# Reshaping an antibody against the toxin ParE3

The target was the toxin ParE3 from Caulobacter vibrioides: MGRVIRTRPVSGDLDRVFRDVCENNGVKVASAQLNRIESVFHRLSAFPRLGRDRSDLRPGLRTFSVKPWQVLYRLNGEDVVILRILDGRMNLAAQLGKKT

The starting binder was an antibody Fv: VH: EVQLLESGGGLVQPGGSLRLSCAASGFTVSSYDMSWVRQAPGKGLEWVSSIIDDGGLKYYADSVKGRFTISRDNSKNTLYLQMNSLRAEDTAVYYCARDTEDSNNGYKQMDVWGQGTTVTVSS VL: QAVLTQPASLSASPGASASLTCTLRSGISVGDNNIYWYQQKPGSPPQYLLRYFSDSDKQQGSGVPSRFSGSKDASANAGILLISGLQSEDEADYYCMIWNFNAQVFGGGTKLTVL

The two are predicted to dock like this:
């Protein structure tokens, strides 16, 4: 069974998710949304191909929707490598071109 | 036929409150994100608030944050906007709109609009 | 400075084309954003026209004639709504919109007159 590996940008992405949700919804809701996103990491460790193949954006890229966010990841053997947590309401290709 | 119908507008004094309703027909509101957009007399469109389909996330324009609360009652197929501490600059026609996805990437468009309800804040 | 700037008015003749601009504020790149367009006729709610990101990533609203199209002018940092073959019914207010973080932001609108 593979691990879930978080790349460096992911902690910054999760901090942004928390702050953005907290601004309009408060700390309780923001914490719940982070829990929703982290529960998806566990689902992907069990079912690594559950996400959508997005090799059209980047070779080997997969995405899984946690509305309104997209979890961007790739596979490394049995391991799931979480790359980014991005806003699915905005263009993903443009967001992928940016450094955090 | 897909329709949205706003109600609850009226004349109110500054500092007062109103609750707007938006009744949906021809579709299940619980399947869609929903928005409120307003238009002051002779002015342009201003987004006010949005709520995601399960009600778990809400968004507000800075001009209304802390005073307005968006909500939905999916059992009544209805969207609400509770407006407190009303000010003269809140005077507008208020539209509700359905936010329909145009792709799997979550892009949103407001493709169904109601006819609007008028709120006048005046002493 | 406003996030989106549109000219207040524009006039064009029937059968001609109109090019409506939506300029993004410095610091927000048009190349990074979906540009949404809405039409509003007097006494009516707005209607969705189209979304444009690129020629390969765009969407026409249901029932919107193909003579309405979107584009971008990167050098002007602007989205563009092109209306070709203008008809008298195209006389309306036109709004652009983008997502700006957690908010939707409309431009001030352009009143198109068809003379």
């Amino acid at each position: 069974m593979g691990r879930v590996i978080r790349t460096r940008p992911v902690s910054g992405d999760l901090d942004r998710v928390f702050r953005d949700v907290c601004e309009n919804n408060g700390v309780k809701v923001a914490s719940a949304q982070l829990n929703r996103i982290e529960s998806v990491f566990h689902r992907l460790s069990a079912f690594p191909r559950l996400g959508r193949d997005r090799s059209d954006l980047r070779p080997g890229l997969r995405t899984f929707s946690v509305k309104p966010w997209q979890v961007l990841y790739r596979l490394n053997g049995e391991d799931v490598v979480i790359l980014r947590i991005l806003d699915g309401r905005m263009n993903l290709a443009a967001q992928l071109g940016k450094k955090t | 036929e897909v329709q949205l119908l706003e109600s609850g507008g009226g004349l109110v004094q500054p500092g007062g409150s109103l609750r707007l309703s938006c009744a949906a027909s021809g579709f299940t509101v619980s399947s869609y994100d929903m928005s409120w957009v307003r238009q002051a007399p002779g002015k342009g469109l201003e987004w006010v608030s949005s709520i995601i389909d399960d009600g778990g996330l809400k968004y507000y324009a800075d001009s209304v944050k802390g005073r307005f609360t968006i909500s939905r009652d999916n059992s009544k197929n209805t969207l609400y906007l509770q407006m407190n501490s009303l000010r003269a600059e809140d005077t507008a026609v208020y539209y509700c709109a359905r936010d329909t996805e145009d792709s799997n990437n979550g892009y949103k468009q407001m493709d169904v609009w109601g006819q609007g309800t008028t709120v006048t804040v005046s002493s | 400075q406003a996030v989106l700037t549109q000219p207040a008015s524009l006039s064009a003749s029937p059968g001609a084309s109109a090019s409506l601009t939506c300029t993004l504020r410095s610091g927000i790149s048009v190349g990074d954003n979906n540009i949404y367009w809405y039409q509003q006729k007097p006494g009516s709610p707005p209607q969705y026209l189209l979304r444009y990101f690129s020629d390969s990533d765009k969407q026409q609203g249901s029932g919107v004639p193909s003579r309405f199209s979107g584009s971008k002018d990167a050098s002007a940092n602007a989205g563009i709504l092109l209306i070709s073959g203008l008809q008298s019914e195209d006389e309306a207010d036109y709004y652009c919109m983008i997502w700006n973080f957690n908010a939707q932001v409309f431009g001030g609108g352009t009143k198109l007159t068809v003379l």

Antibody residues are marked HC (heavy chain) or LC (light chain), and unmarked residues belong to the target. Numbering runs sequentially along each chain.

The site was rich in positive charge, including R36, R52, R54, K67, R89 and K98. HC D33 and HC D53 formed salt bridges with K67, while HC L57 lay against a largely nonpolar patch made of V21, Q33, P68 and W69. Aromatic side chains from both chains gathered around the target loop running from R89 to N91.

Every structure and every change in binding described here was computed by a predictive model, and none was measured. Each design applied a few swaps to the running best and was compared with it.

## Design 1: HC K58->L + HC N104->W + HC N105->Q + LC F53->Y

HC K58 made a backbone hydrogen bond to N25, HC N104 rested on R52, HC N105 hydrogen-bonded to R54, and LC F53 lay against N91. The design underperformed in silico.

The leucine kept the N25 bond and the tyrosine added one to N91. However, the tryptophan settled against K67, P68 and R89, the glutamine lost R54, and HC D53 traded K67 for R36. Bulk in CDR-H3 may have disturbed the polar contacts around it.

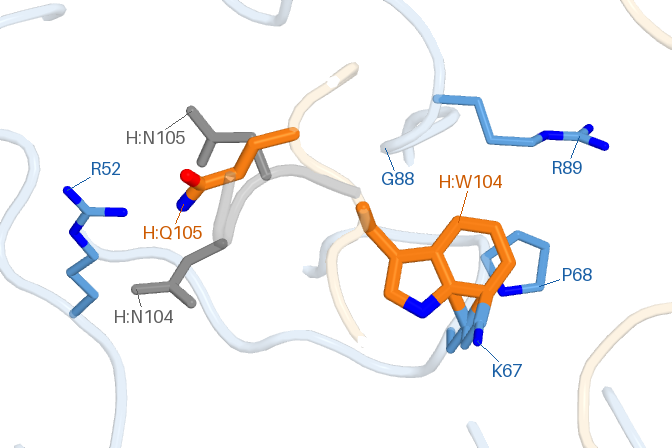
HC N104->W + HC N105->Q near R52, K67, P68 and R89, with old side chains in gray, new ones in orange and target residues in blue. These views use one predicted model apiece and draw its polar contacts as dashes; some don't hold up in repeat predictions, and the text doesn't count them.

## Design 2: HC Y107->I + LC F53->Y

HC Y107 stretched across R89, M90 and N91 and hydrogen-bonded to N91, which LC F53 also touched. The pair of swaps was predicted to diminish binding.

The isoleucine only grazed G88, and although LC Y53 bonded to N91, LC D57 stopped doing so. A short, branched side chain probably could not replace tyrosine's reach and polar tip.

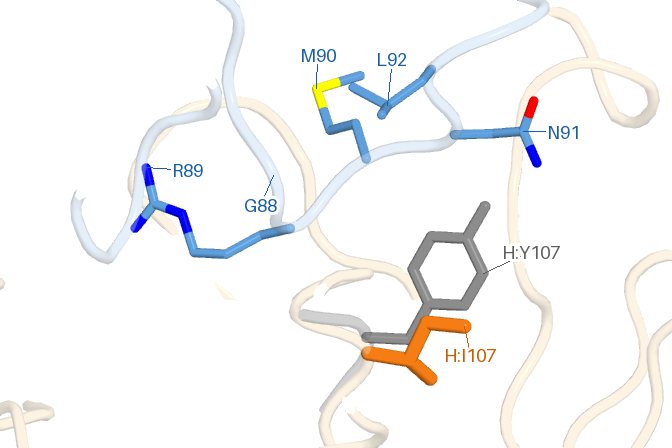
HC Y107->I beside the target stretch from G88 to L92.

## Design 3: HC L57->G + HC N104->G + LC F53->Y + LC W99->Y

HC L57 covered the nonpolar patch, HC N104 met R52, LC F53 met N91, and LC W99 leaned on R89. This design was far inferior by the score.

The model could not place the antibody reliably, leaving no contacts to interpret. Stripping the leucine's side chain from the patch was one plausible cause among the four swaps.

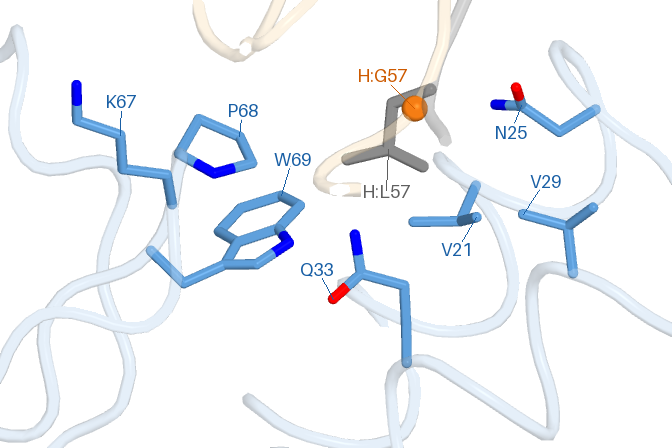
HC L57->G with target V21, Q33, P68 and W69.

## Design 4: HC K58->R + HC N104->E + LC W99->E

HC K58 held N25 through the backbone, while HC N104 and LC W99 lay against R52 and R89, respectively. Predicted binding was about unchanged, and the starting antibody remained the running best.

The arginine kept the N25 bond, HC E104 made a backbone bond to R52, and LC E99 still touched R89. New salt bridges to R36 and R89 elsewhere may have been offset by looser packing along CDR-H2.

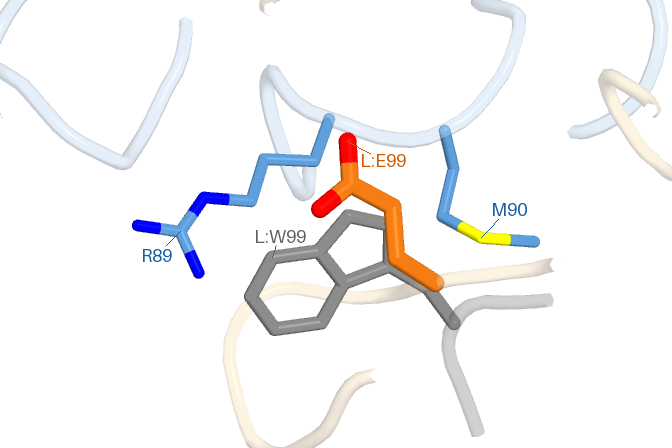
LC W99->E next to target R89 and M90.

## Design 5: HC L57->S + HC N104->W + HC G106->Y + HC Y107->Q

HC L57 sat on the nonpolar patch and HC N104 on R52. HC G106 skimmed G88 and R89, beside HC Y107 on the N91 loop. The swaps were expected to reduce affinity sharply.

No dependable binding arrangement emerged. Two broad packing residues had become smaller and polar while two other positions grew bulky, and either change could have been responsible.

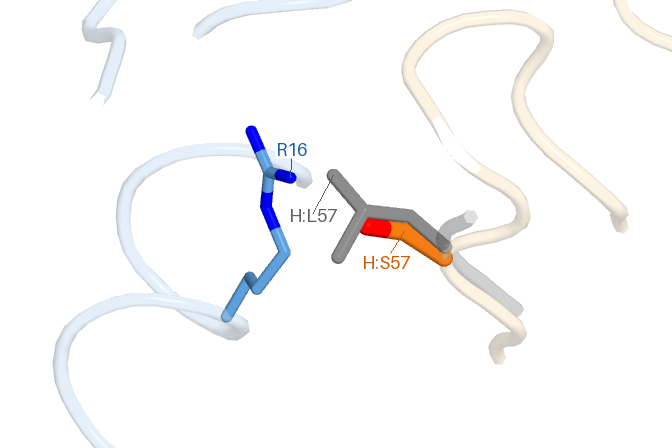
HC L57->S, drawn with target R16.

## Design 6: HC G55->D + HC G106->N

HC G55, in CDR-H2, had no lasting target contact, and HC G106 only brushed G88 and R89. The design was level with the running best by the score and was not kept.

The aspartate hydrogen-bonded to Q33 and, along with HC D54, formed a salt bridge with R36. The asparagine found no partner, and packing against N24, P68 and M90 was lost, perhaps cancelling the gain.

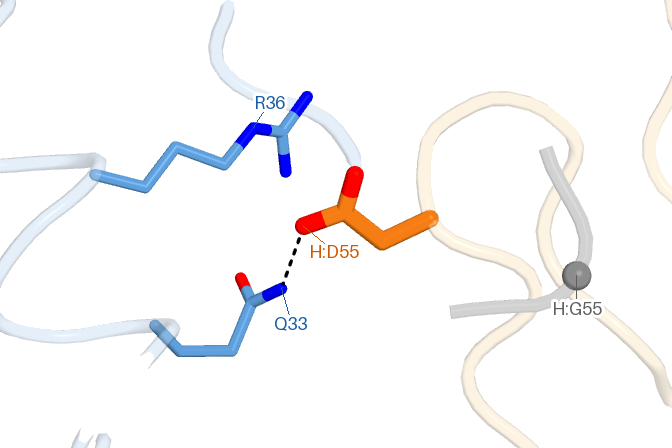
HC G55->D facing target Q33 and R36.

## Design 7: HC G55->D + HC N105->G

The same swap at the unengaged HC G55 was paired with one at HC N105, which hydrogen-bonded to R54. This combination was predicted to boost binding and became the running best.

HC D55 again engaged Q33 and R36, and HC D54 again paired with R36. HC G105 gave up the R54 bond and scarcely reached R52. The contrast with design 6 suggested that the accompanying swap mattered, possibly because glycine let CDR-H3 settle more comfortably.

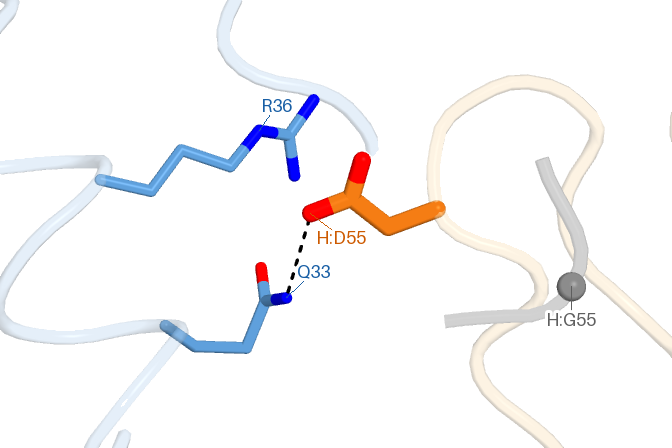
HC G55->D alongside target Q33 and R36.

## Design 8: HC G106->N + HC K108->E

HC G106 lightly touched Q70, G88 and R89, while HC K108 held its positive charge close to that of K67. The design underperformed the running best in silico.

The charge reversal removed a repulsion, but the glutamate made no stable contact and the asparagine merely brushed N91. HC D55 also lost its bond to Q33, and HC L57 left W69. The loop may have needed the flexibility of HC G106.

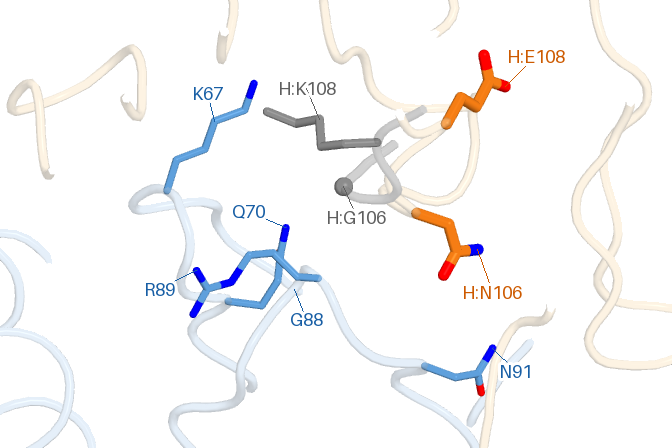
HC G106->N + HC K108->E among target K67, Q70, G88, R89 and N91.

## Design 9: HC D55->G + HC Y107->I

HC D55 engaged Q33 and R36. HC Y107 lay on R89 and N91, hydrogen-bonding to N91 and the backbone of L92. Replacing both was expected to reduce affinity.

The glycine only skimmed Q33, the isoleucine only skimmed G88, and HC D54 lost its salt bridge with R36. As in design 2, isoleucine seemed a poor substitute on this loop, though the losses at R36 may also have contributed.

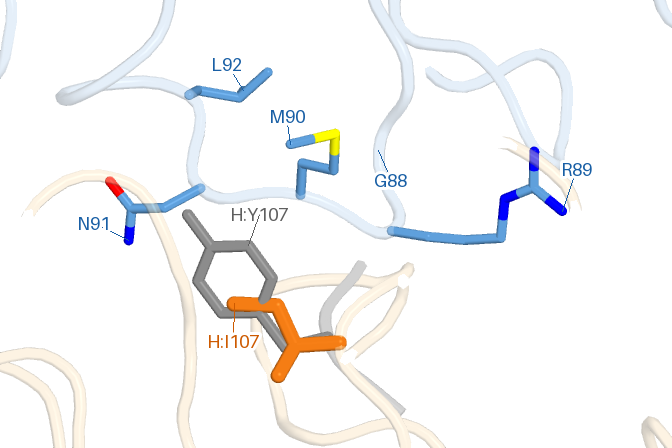
HC Y107->I with target R89, N91 and L92.

## Design 10: HC E101->V + HC N104->D + HC K108->E + LC W99->H

HC E101 formed a salt bridge with K67, which also had the like-charged HC K108 nearby. HC N104 made a backbone bond to R52, and LC W99 rested on R89. The design outperformed the running best in silico, and all four swaps were carried forward.

HC E108 took over the salt bridge, with the valine hardly touching K67, and HC D33 regained its own bridge to that lysine. The aspartate and histidine preserved the R52 and R89 contacts. Turning repulsion into attraction was a likely benefit, since the glutamate reached K67 here as it had not in design 8, but no design tested that swap alone.

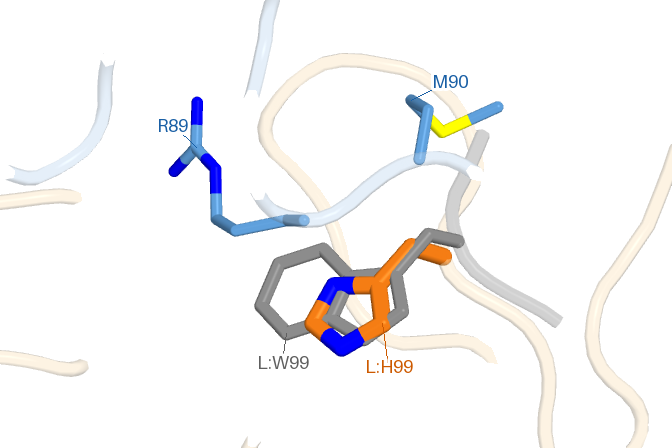
LC W99->H beside target R89 and M90.

## Design 11: HC D33->E + HC L57->Q + LC F101->R

HC D33 paired with K67, HC L57 touched V21 and Q33, and LC F101 grazed D87, R89 and M90. The swaps were predicted to diminish binding greatly.

The modelled complex was too uncertain to read. Glutamine may have suited the nonpolar patch poorly, and an added arginine near R89 risked repulsion.

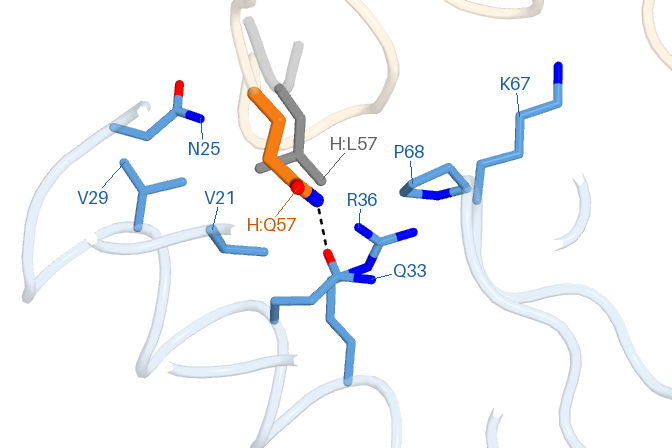
HC L57->Q among target V21, V29, Q33 and P68.

## Design 12: HC D54->N + HC E108->N + LC F53->Y

HC D54 and HC E108 formed salt bridges with R36 and K67, respectively, and LC F53 lay against N91 and A94. The result was far inferior by the score.

No trustworthy placement was found. Asparagine can hydrogen-bond but carries no charge, so neutralizing two acids that faced a basic surface was the likeliest explanation.

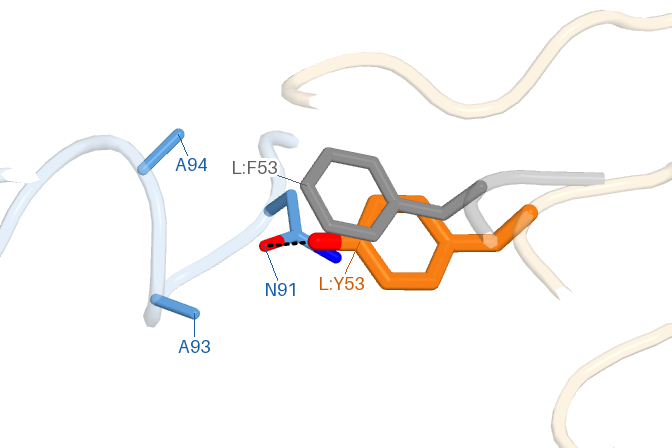
LC F53->Y near target N91, A93 and A94.

## Design 13: HC D55->G + HC K58->P + LC F53->Y

HC D55 held Q33 and R36, HC K58 made its backbone bond to N25, and LC F53 touched N91 and A94. The design was expected to enhance affinity slightly and became the running best.

LC Y53 extended its packing to A93 and hydrogen-bonded to the backbone of A94. That may have outweighed losing the HC D55 contacts and the backbone bonds to N24 and N25. The same tyrosine had appeared in four underperforming designs, so any benefit was probably modest or dependent on the other swaps.

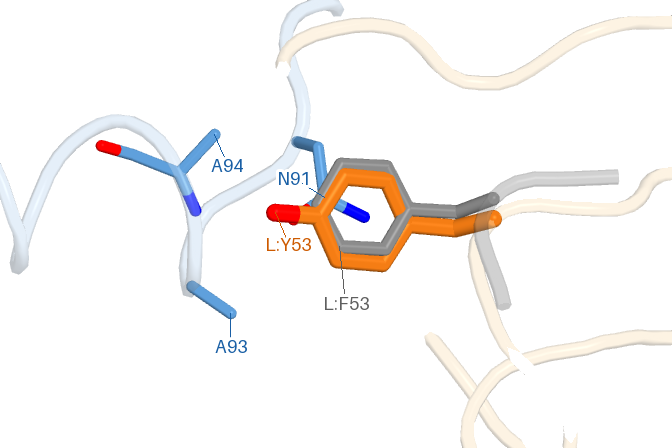
LC F53->Y with target N91, A93 and A94.

## Design 14: HC D33->W + HC Y59->E + HC E108->W

HC D33 and HC E108 both formed salt bridges with K67, and HC Y59 leaned on R89. The design underperformed by a wide margin in silico.

The model settled on no convincing complex. Two tryptophans in place of acids would both crowd K67 and deprive it of charge partners, which probably contributed.

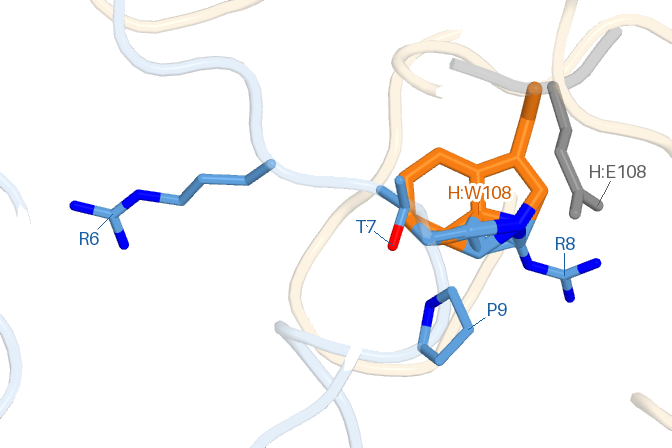
HC E108->W, drawn with target R6, T7, R8 and P9.

## Design 15: HC I52->Q + HC Y107->Q

HC I52 rested against K67, while HC Y107 touched N91 and bonded to the L92 backbone. The two glutamines were predicted to diminish binding severely.

Their contacts could not be assigned with confidence. Flexible, polar side chains probably could not reproduce the packing of the isoleucine and the aromatic ring.

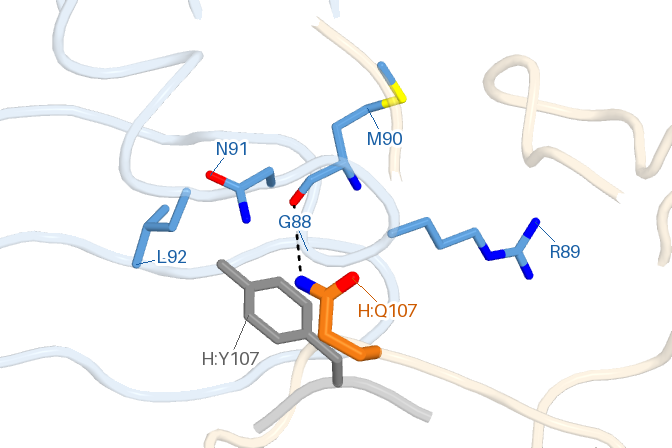
HC Y107->Q along the target stretch from G88 to L92.

## Design 16: HC L57->F + HC Y107->V + LC N102->F

HC L57 sat against Q33 and W69, HC Y107 held N91 and L92, and LC N102 hydrogen-bonded to D20 and R89. These swaps were expected to reduce affinity greatly.

The antibody's position was again uncertain. Neither valine nor phenylalanine can make side-chain hydrogen bonds, which may explain the drop. Whether the patch could accept a ring in place of HC L57 remained unresolved.

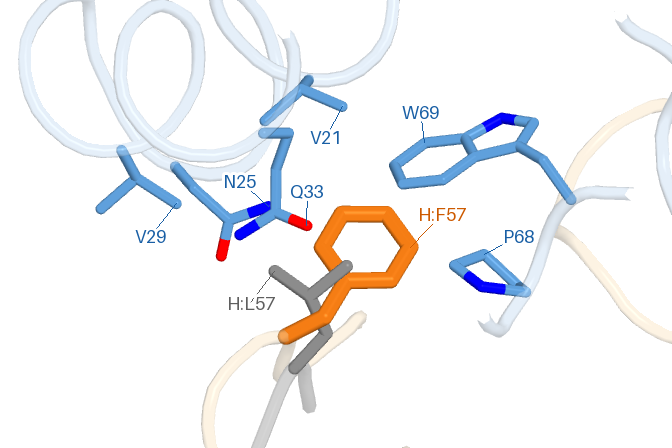
HC L57->F beside target V21, Q33, P68 and W69.

## Design 17: LC Y53->S + LC F101->N

LC Y53 covered N91, A93 and A94 and bonded to the A94 backbone, whereas LC F101 only brushed D87 and R89. The design was inferior by the score.

The serine scarcely reached N91, and the asparagine had no regular partner. HC Y107 also lost its packing on N91, and HC E108 its salt bridge. A hydroxyl apparently needed the ring's length to be useful here.

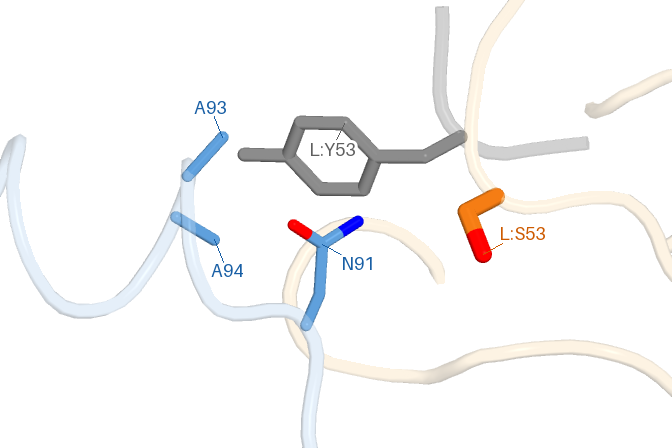
LC Y53->S opposite target N91, A93 and A94.

## Design 18: HC G105->N + HC E108->I

HC G105 lightly touched R52 and R54, and HC E108 paired with K67. The design heavily underperformed in silico.

No reliable complex was predicted. As in designs 12 and 14, HC E108 had lost its charge, a likely cause, although restoring asparagine may also have constrained the loop.

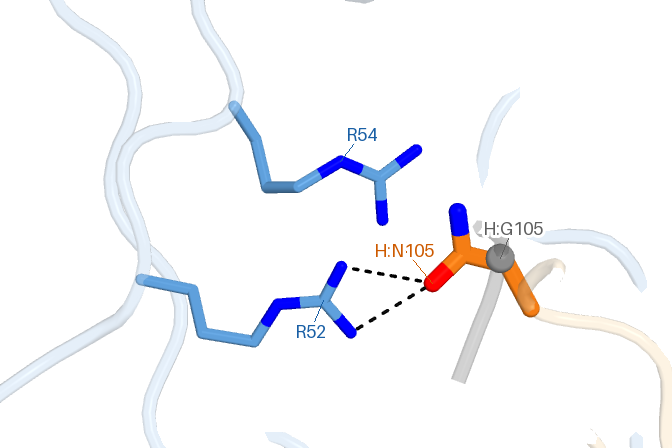
HC G105->N near target R52 and R54.

## The final design

Design 13 was the overall best, with predicted binding far above that of the starting antibody: VH: EVQLLESGGGLVQPGGSLRLSCAASGFTVSSYDMSWVRQAPGKGLEWVSSIIDDGGLPYYADSVKGRFTISRDNSKNTLYLQMNSLRAEDTAVYYCARDTVDSDGGYEQMDVWGQGTTVTVSS VL: QAVLTQPASLSASPGASASLTCTLRSGISVGDNNIYWYQQKPGSPPQYLLRYYSDSDKQQGSGVPSRFSGSKDASANAGILLISGLQSEDEADYYCMIHNFNAQVFGGGTKLTVL

It carried HC K58->P + HC E101->V + HC N104->D + HC N105->G + HC K108->E + LC F53->Y + LC W99->H, and its interface was modelled with confidence.

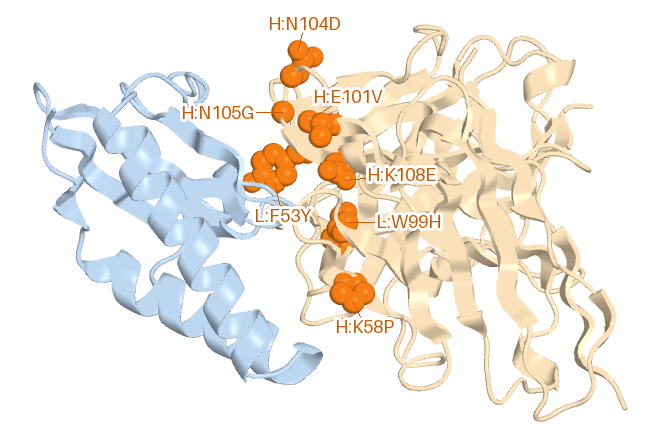
The final complex, with the target in pale blue, the antibody in pale orange and side chains that differ from the start as orange spheres.

## What ParE3 wanted from a binder

Because swaps always came in groups, these preferences are inferences. The predictions favored acids facing the target's basic residues: HC D33, HC D53 and HC E108 around K67, HC D54 at R36, and LC D32 at K98. A further acid at HC position 55 was dispensable.

They also favored leucine at HC position 57, against Q33 and W69, and tyrosines at HC position 107 and LC position 53, whose rings covered N91 while their hydroxyls could reach the nearby backbone. HC Y59 and LC H99 lay against R89, though the latter position seemed tolerant. Polar side chains completed the interface, with LC N34 and LC D57 bonding to N91, and LC N102 to D20 and R89. Glycine appeared to suit HC positions 105 and 106.

The predictions argued against adding bulky aromatics to CDR-H3, removing the charge of HC E108, or shortening LC Y53. Most consistently, they favored keeping HC L57 and HC Y107, since every design that replaced either was predicted to bind less well.